A tryptophan lay on a beta strand of our target, sharing its face of the protein with methionines, a phenylalanine and a scattering of acidic side chains. The target was a YCII-related domain-containing protein from Actinomycetes, and the binder was a nanobody. Every complex I describe was modelled, and every binding outcome was predicted from those models, not measured.

Here is the target: MREWWFTLYPEARPTAEQSDRFCGSDVLASGEIGWEQDPNGVCFPCTVAAPSLEDAVTWAAHRLRQETGVHIARVEIEMKMFD

Here is the starting nanobody: QVQLVESGGGLVQAGGSLRLSCAASGFTGRVWRMEWYRQAPGKEREGVAAIHGSGHGTRYADSVKGRFTISRDNAKNTVYLQMNSLKPEDTAVYYCNVVIRVTVDIRESYWGQGTQVTVSA

Here is the predicted structure of the unmutated complex.
Amino acid sequence: MREWWFTLYPEARPTAEQSDRFCGSDVLASGEIGWEQDPNGVCFPCTVAAPSLEDAVTWAAHRLRQETGVHIARVEIEMKMFD
Amino acid sequence: QVQLVESGGGLVQAGGSLRLSCAASGFTGRVWRMEWYRQAPGKEREGVAAIHGSGHGTRYADSVKGRFTISRDNAKNTVYLQMNSLKPEDTAVYYCNVVIRVTVDIRESYWGQGTQVTVSA
Repeated sequence: MREWWFTLYPEARPTAEQSDRFCGSDVLASGEIGWEQDPNGVCFPCTVAAPSLEDAVTWAAHRLRQETGVHIARVEIEMKMFD
Repeated sequence: QVQLVESGGGLVQAGGSLRLSCAASGFTGRVWRMEWYRQAPGKEREGVAAIHGSGHGTRYADSVKGRFTISRDNAKNTVYLQMNSLKPEDTAVYYCNVVIRVTVDIRESYWGQGTQVTVSA
């Protein structure tokens, strides 16, 4: 099963409550969904094993929404270099 | 100014080992991704290994799986390629590619000048 690398971008900067939920999530503690931030915003770098990129992105976006309430607006796909 | 210093190449007998290093400096921000490529004479450059900036997630070309290991030292902004059980077909110039996250939205990519690896029968 291939590991997919992509970055999720939220609709709005997450709230403090959403950040706290992320830190407490068992699924997010696995490191498959990260949290990066600076003054310009927040993004979620992902490294997810799945049968397809679509499955990986769908899973990650759903887990973020389910665990934290964060809504995703945009996905950035890493360039494929080993196909 | 961003600089990549590659080292560790050389001449080695088949079955031997080498460890390549690529140290990145002169940038602001975080290393997002580090990659090794190689190019043999008369062939196109090919991806060898990649490591995600988080330290989670690695990828390898099928031809090197089980023999090569990519790793990084975040404190030094250095990526390593441990090459074991080397074969003559691993002979190539090996290039480091580093992707830097300048902001959450902006990433920039840089290439090293390459280091020669030669594996004799």

I number each chain sequentially, without an antibody scheme, which makes that tryptophan target Trp5. All mutations were in the binder, and each mutant was built on the running best and compared with it.

The first mutant had phenylalanine in place of both Gly47 and Val104. Framework Gly47 had grazed target Met81 and Phe82, while Val104 in CDR3 had nestled against target Gln37, Asp38 and Asn40 through Cys43. Given these mutations, the binder was predicted to bind far worse. No reliable pose emerged. Either ring may have been too bulky, and the starting design stayed.

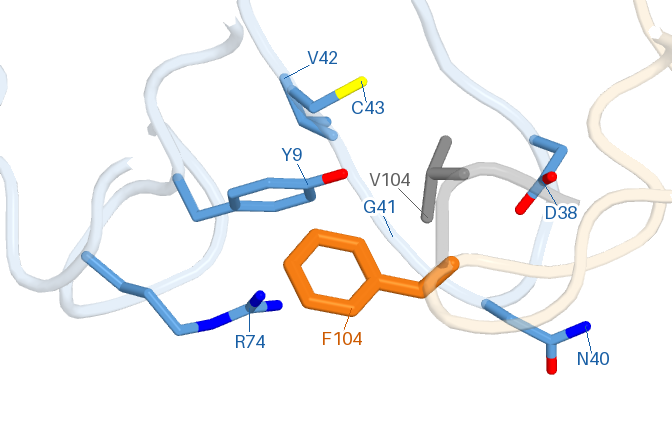
Phenylalanine (new, orange) in place of Val104 (old, gray), with target residues including Asp38, Asn40 and Cys43 in blue. Only one of the repeated predictions is pictured each time, with dashes for its possible hydrogen bonds; the text goes by what most predictions agree on, which may be fewer bonds.

Next came alanine in place of Ser54, a CDR2 residue without a steady contact, and glutamate in place of Arg101, which had formed salt bridges from CDR3 to target Glu36 and Asp38. If I had to sum up the prediction, it was much worse. The model found no convincing placement. An acid facing acids could explain that, though the mutations were not separated.

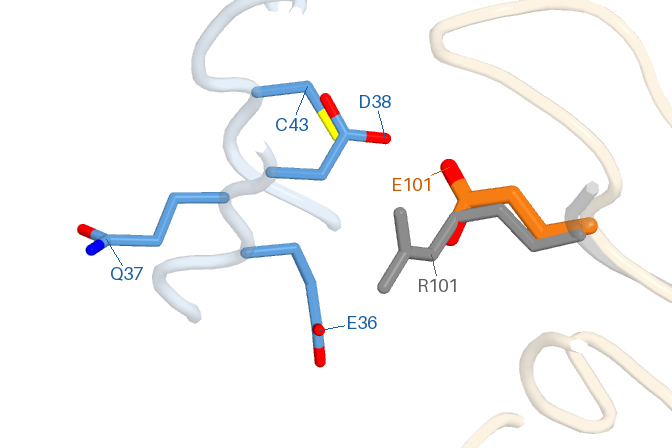
Glutamate in place of Arg101, overlaid on the earlier pose beside target Glu36 and Asp38.

Another mutant combined lysine in place of Arg30, tyrosine in place of Gly47 and valine in place of Ile51. Arg30 in CDR1 had paired with target Glu36, Gly47 had skimmed target Met81 and Phe82, and Ile51 in CDR2 had brushed target Trp5. With these in place, the binder plausibly bound far worse, by the model's estimate. Its pose was too uncertain to reveal why.

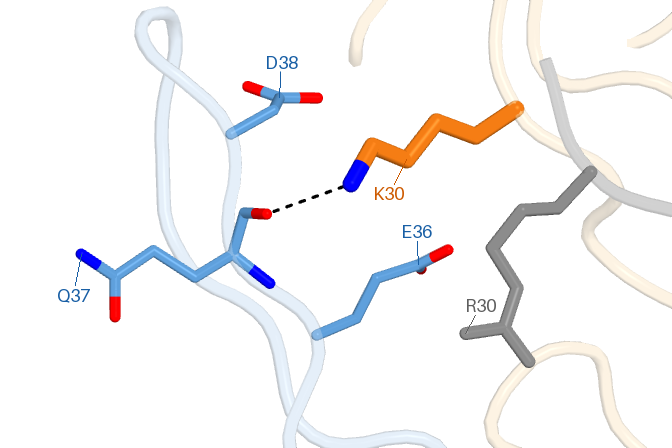
Lysine in place of Arg30, with target Glu36, Gln37 and Asp38.

Lysine in place of Arg30, the partner of target Glu36, then appeared with glycine in place of Val104, which had rested on the stretch around target Asn40. Predicted binding fell far below that of the running best, and no dependable complex formed. Glycine may have removed packing and loosened CDR3, but the lysine could also have contributed.

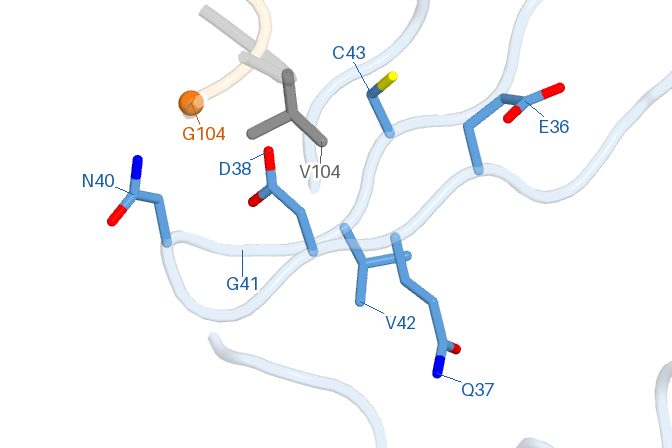
Glycine in place of Val104, overlaid on the earlier pose near target Asp38 and Asn40 through Cys43.

Let's talk about arginine in place of His52, a CDR2 residue that had leaned on target Trp5 and Thr47. It helped predicted binding, and this mutant became the running best. The arginine still lay against target Trp5, but also hydrogen-bonded to target Thr47 and the Cys46 backbone and made a salt bridge with target Glu78. Its length and charged tip probably let it combine packing with polar contacts that histidine could not reach.

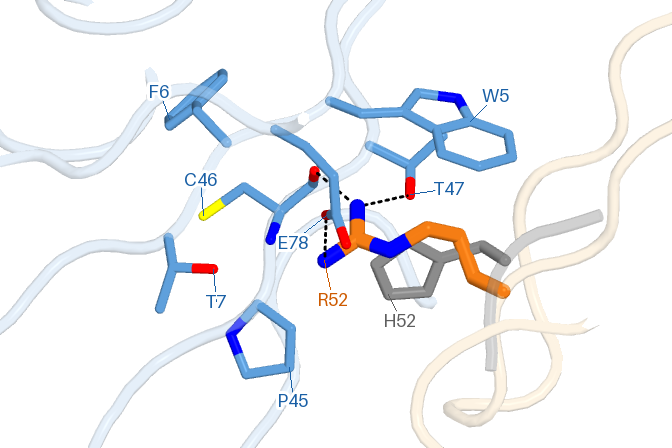
Arginine in place of His52, among target Trp5, Cys46, Thr47 and Glu78.

Then came histidine in place of Arg101, which had no steady contact in the model of this running best. Predicted affinity was lower, and the arginine stayed. The histidine did pack against target Glu36, so the contacts did not explain the loss. Giving up positive charge near an acidic patch may have mattered.

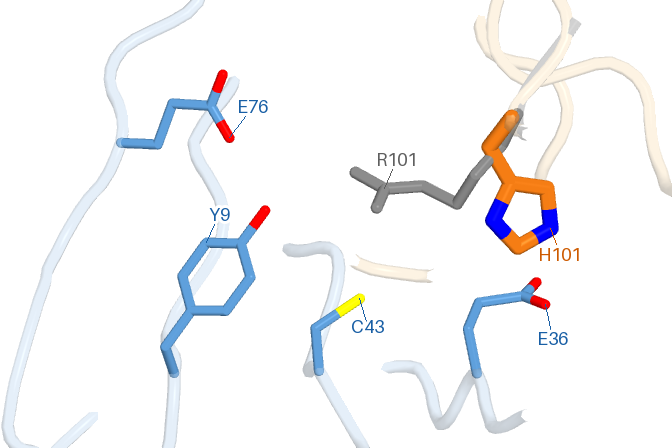
Histidine in place of Arg101, with target Tyr9, Glu36, Cys43 and Glu76.

A CDR3 mutant had valine in place of Thr103, which had lightly touched target Asp38 and Asn40, and glycine in place of Asp105, which had a salt bridge with target Arg74. Given this pair, the binder was expected to bind better, and both were carried forward. Val103 packed against target Asn40, while Gly105 gave up the bridge and only grazed target Tyr9. Binder Val104 traded a backbone hydrogen bond with target Tyr9 for one with Asn40, and binder Arg59 gained a salt bridge to target Asp83. The loop may have settled more comfortably, though neither mutation could be credited alone.

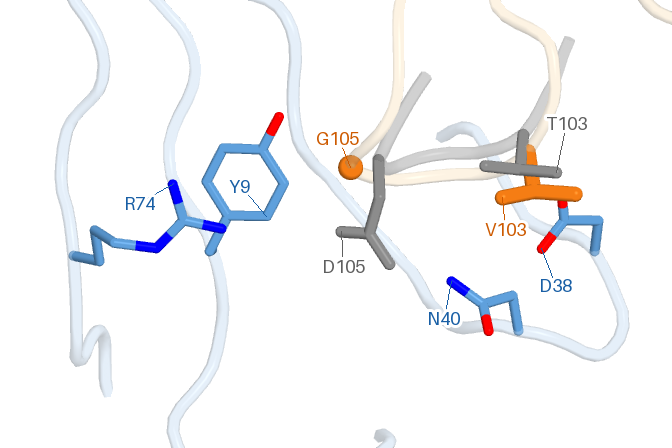
Valine in place of Thr103 and glycine in place of Asp105, with target Tyr9, Asp38, Asn40 and Arg74.

The next mutant carried tyrosine in place of Gly47, aspartate in place of Ser54 and histidine in place of Arg107. Gly47 had brushed target Phe82, and Ser54 by now hydrogen-bonded to target Glu36 and touched Pro45. Arg107 in CDR3 had a hydrogen bond to target Tyr9 and a salt bridge to Glu76. In brief, the prediction was far worse. Tyr47 reached target Phe82, but Asp54 held no steady contact and His107 scarcely met the old partners. Binder Arg52 and Arg59 also lost their salt bridges, so the damage probably had several sources.

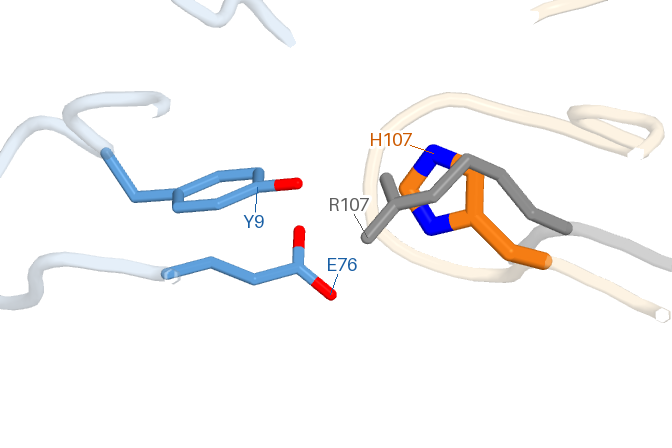
Histidine in place of Arg107, beside target Tyr9 and Glu76.

Phenylalanine in place of Arg107 changed only the residue that had bonded to target Tyr9 and Glu76. With it in place, the binder plausibly bound much worse, according to the prediction. There was no trustworthy pose, perhaps because phenylalanine could supply neither the hydrogen bond nor the charge.

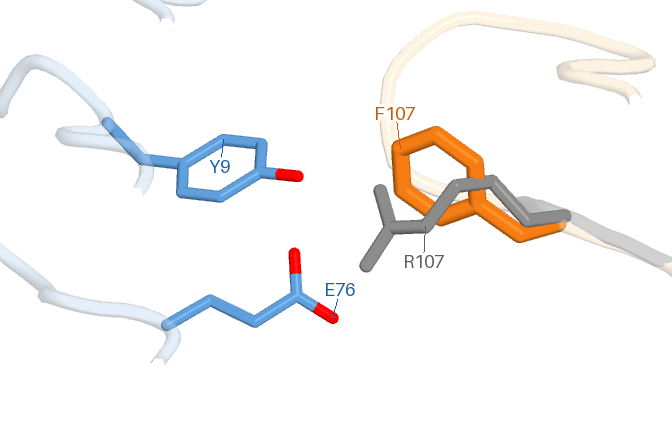
Phenylalanine in place of Arg107, overlaid on the earlier pose beside target Tyr9 and Glu76.

Serine in place of Arg30 came with asparagine in place of Gly47 and leucine in place of Arg101. Arg30 had lain against target Glu36, Gly47 had skimmed target Phe82, and Arg101 was again bridging to target Glu36 and Asp38. Computed binding was far worse than that of the running best, with no settled pose. Removing both arginines from an acidic patch was a likely cause, though not an isolated one.

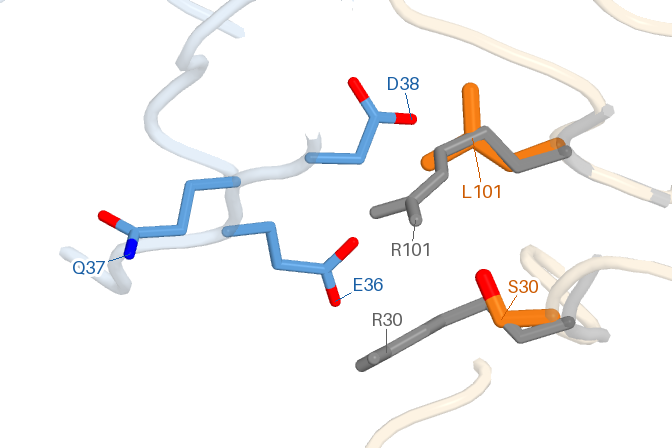
Leucine in place of Arg101 and serine in place of Arg30, overlaid on the earlier pose near target Glu36 and Asp38.

Let's turn to tyrosine in place of Arg107, the partner of target Tyr9 and Glu76. It hurt predicted binding and was dropped. The tyrosine kept a hydrogen bond to target Tyr9 but lacked the salt bridge. Its hydroxyl may explain why the loss was smaller than with phenylalanine, suggesting that both of arginine's interactions counted.

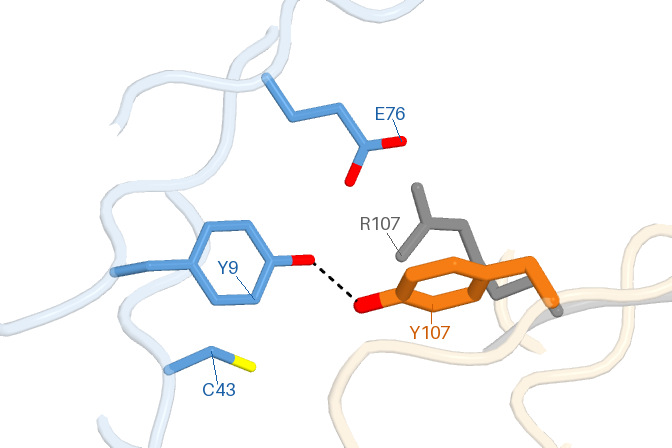
Tyrosine in place of Arg107, with target Tyr9, Cys43 and Glu76.

Serine in place of Arg52 altered the residue that had engaged target Trp5, Cys46, Thr47 and Glu78. Against the running best, modelled affinity was much lower. Serine kept only the packing on target Trp5, presumably being too short for the rest. Binder Arg107 picked up target Glu78 but lost its bond to Tyr9, and binder Arg101 lost its bridge to target Asp38.

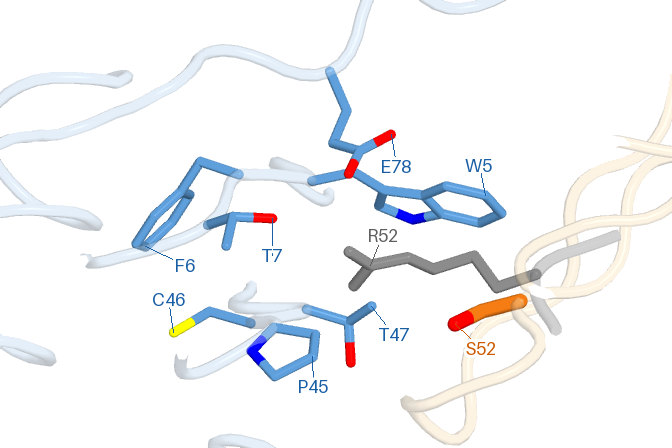
Serine in place of Arg52, among target Trp5, Cys46, Thr47 and Glu78.

Histidine in place of Arg52 put the original residue back among those same partners. Given this reversal, the binder was predicted to bind worse, so arginine remained. Histidine packed against target Trp5 and Thr47 without the hydrogen bonds or salt bridge, which probably placed it between serine and arginine.

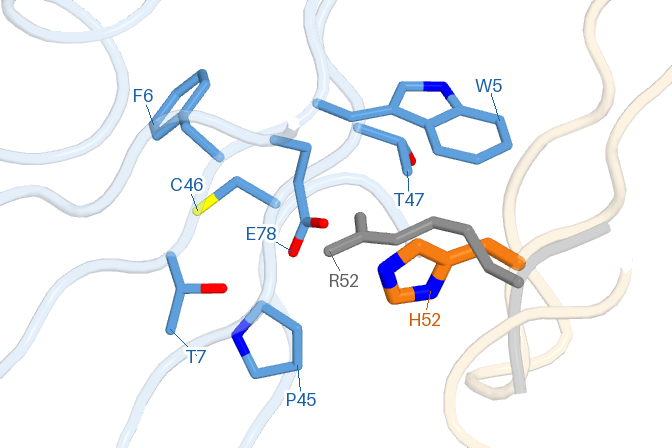
Histidine in place of Arg52, with target Trp5, Cys46, Thr47 and Glu78.

Another mutant had glycine in place of Arg52, arginine in place of Ser54 and valine in place of Gly105. Arg52 had held its network around target Trp5 and Glu78, Ser54 had met target Glu36 and Pro45, and Gly105 had grazed target Tyr9. Summed up, the predicted outcome was far worse. The binder could not be placed with confidence. Losing Arg52 fitted the earlier results, although the other mutations may have added to the harm.

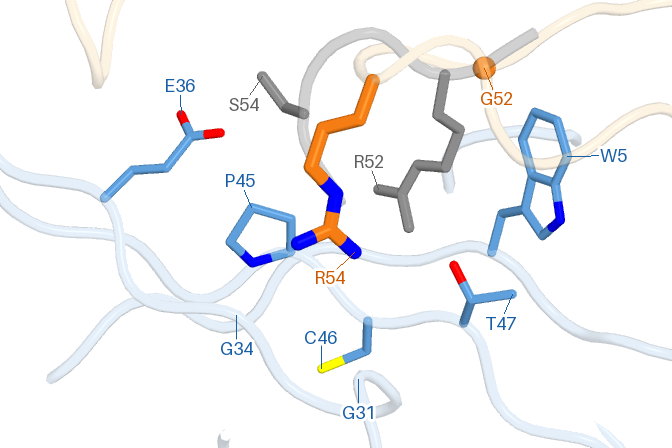
Glycine in place of Arg52 and arginine in place of Ser54, with target Trp5, Glu36, Pro45 and Thr47.

Within CDR2, tyrosine in place of Ala50 was paired with serine in place of Gly53. Ala50 had sat against target Trp5 and Phe82, while Gly53 had no lasting contact. With both in place, the binder plausibly bound far worse in the model. Tyr50 added contacts with target Met79 and Met81, and Ser53 found no steady partner, but binder Trp32, His56 and Arg59 lost packing on target Thr7, Gly31 and Trp5, respectively. The larger ring may have gained its contacts by displacing others.

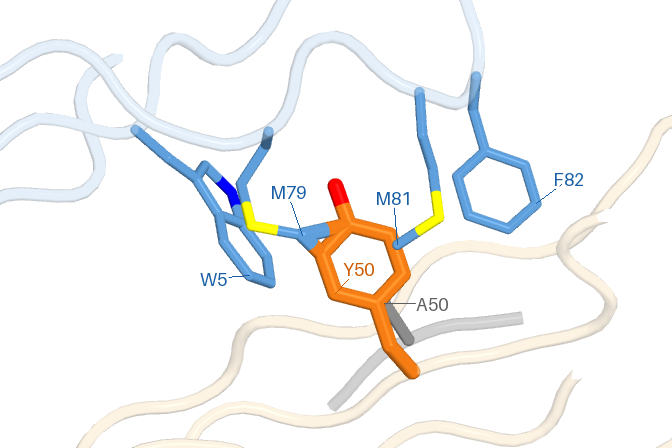
Tyrosine in place of Ala50, among target Trp5, Met79, Met81 and Phe82.

Alanine in place of Gly53 came with valine in place of Ser54 and valine in place of Ile106 in CDR3. Only Ser54 had made steady contact, hydrogen-bonding to target Glu36 and touching Pro45. Predicted binding was better than that of the running best, and all three were kept. Val54 packed against both target residues, Ala53 and Val106 made no steady contact, and binder Arg59 lost a hydrogen bond to the backbone of target Glu3. Nonpolar packing may have suited this spot, but the other mutations could have helped by shaping their loops.

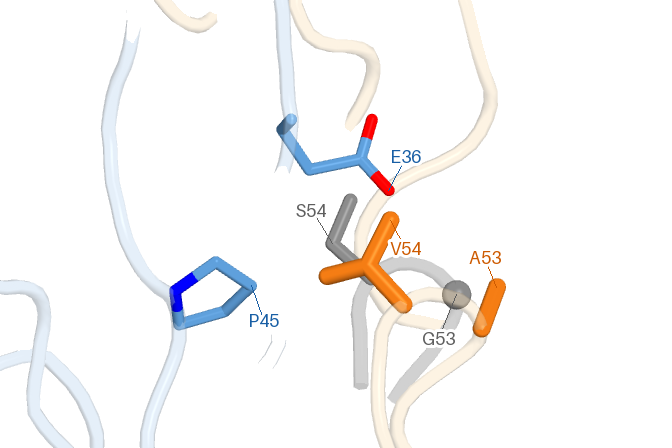
Valine in place of Ser54 and alanine in place of Gly53, with target Glu36 and Pro45.

That mutant was the best overall, predicted to bind far better than the start, with a confidently modelled interface. Its new residues were Arg52, Ala53, Val54, Val103, Gly105 and Val106.

Here is its sequence: QVQLVESGGGLVQAGGSLRLSCAASGFTGRVWRMEWYRQAPGKEREGVAAIRAVGHGTRYADSVKGRFTISRDNAKNTVYLQMNSLKPEDTAVYYCNVVIRVVVGVRESYWGQGTQVTVSA

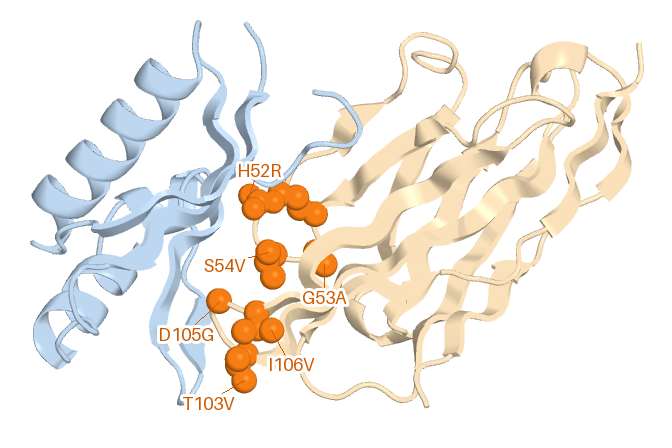
The final complex, with the target pale blue, the binder pale orange and side chains that differ from the start as orange spheres.

So what did this target want? The predictions favored arginines facing its acids, most clearly at binder position 52, which reached from target Trp5 to Thr47 and Glu78, and at 107, which joined target Tyr9 and Glu76. They also preferred arginine to histidine at 101, near target Glu36 and Asp38. Binder Arg30, Trp32, Arg33, His56 and Arg59 carried further contacts, though none was tested alone.

Around those charges, the predictions favored compact side chains on the binder: alanine at 50 against target Trp5, valine at 54 against target Pro45, and valines at 103 and 104 followed by glycine near the target's Asn40 turn. That evidence came from combined mutations and was less certain, as was the case for keeping Gly47, which was replaced only in losing mutants. The models argued against shortening or neutralizing the key arginines and, more tentatively, against placing acids near target Glu36 or large rings at binder positions 47, 50 and 104.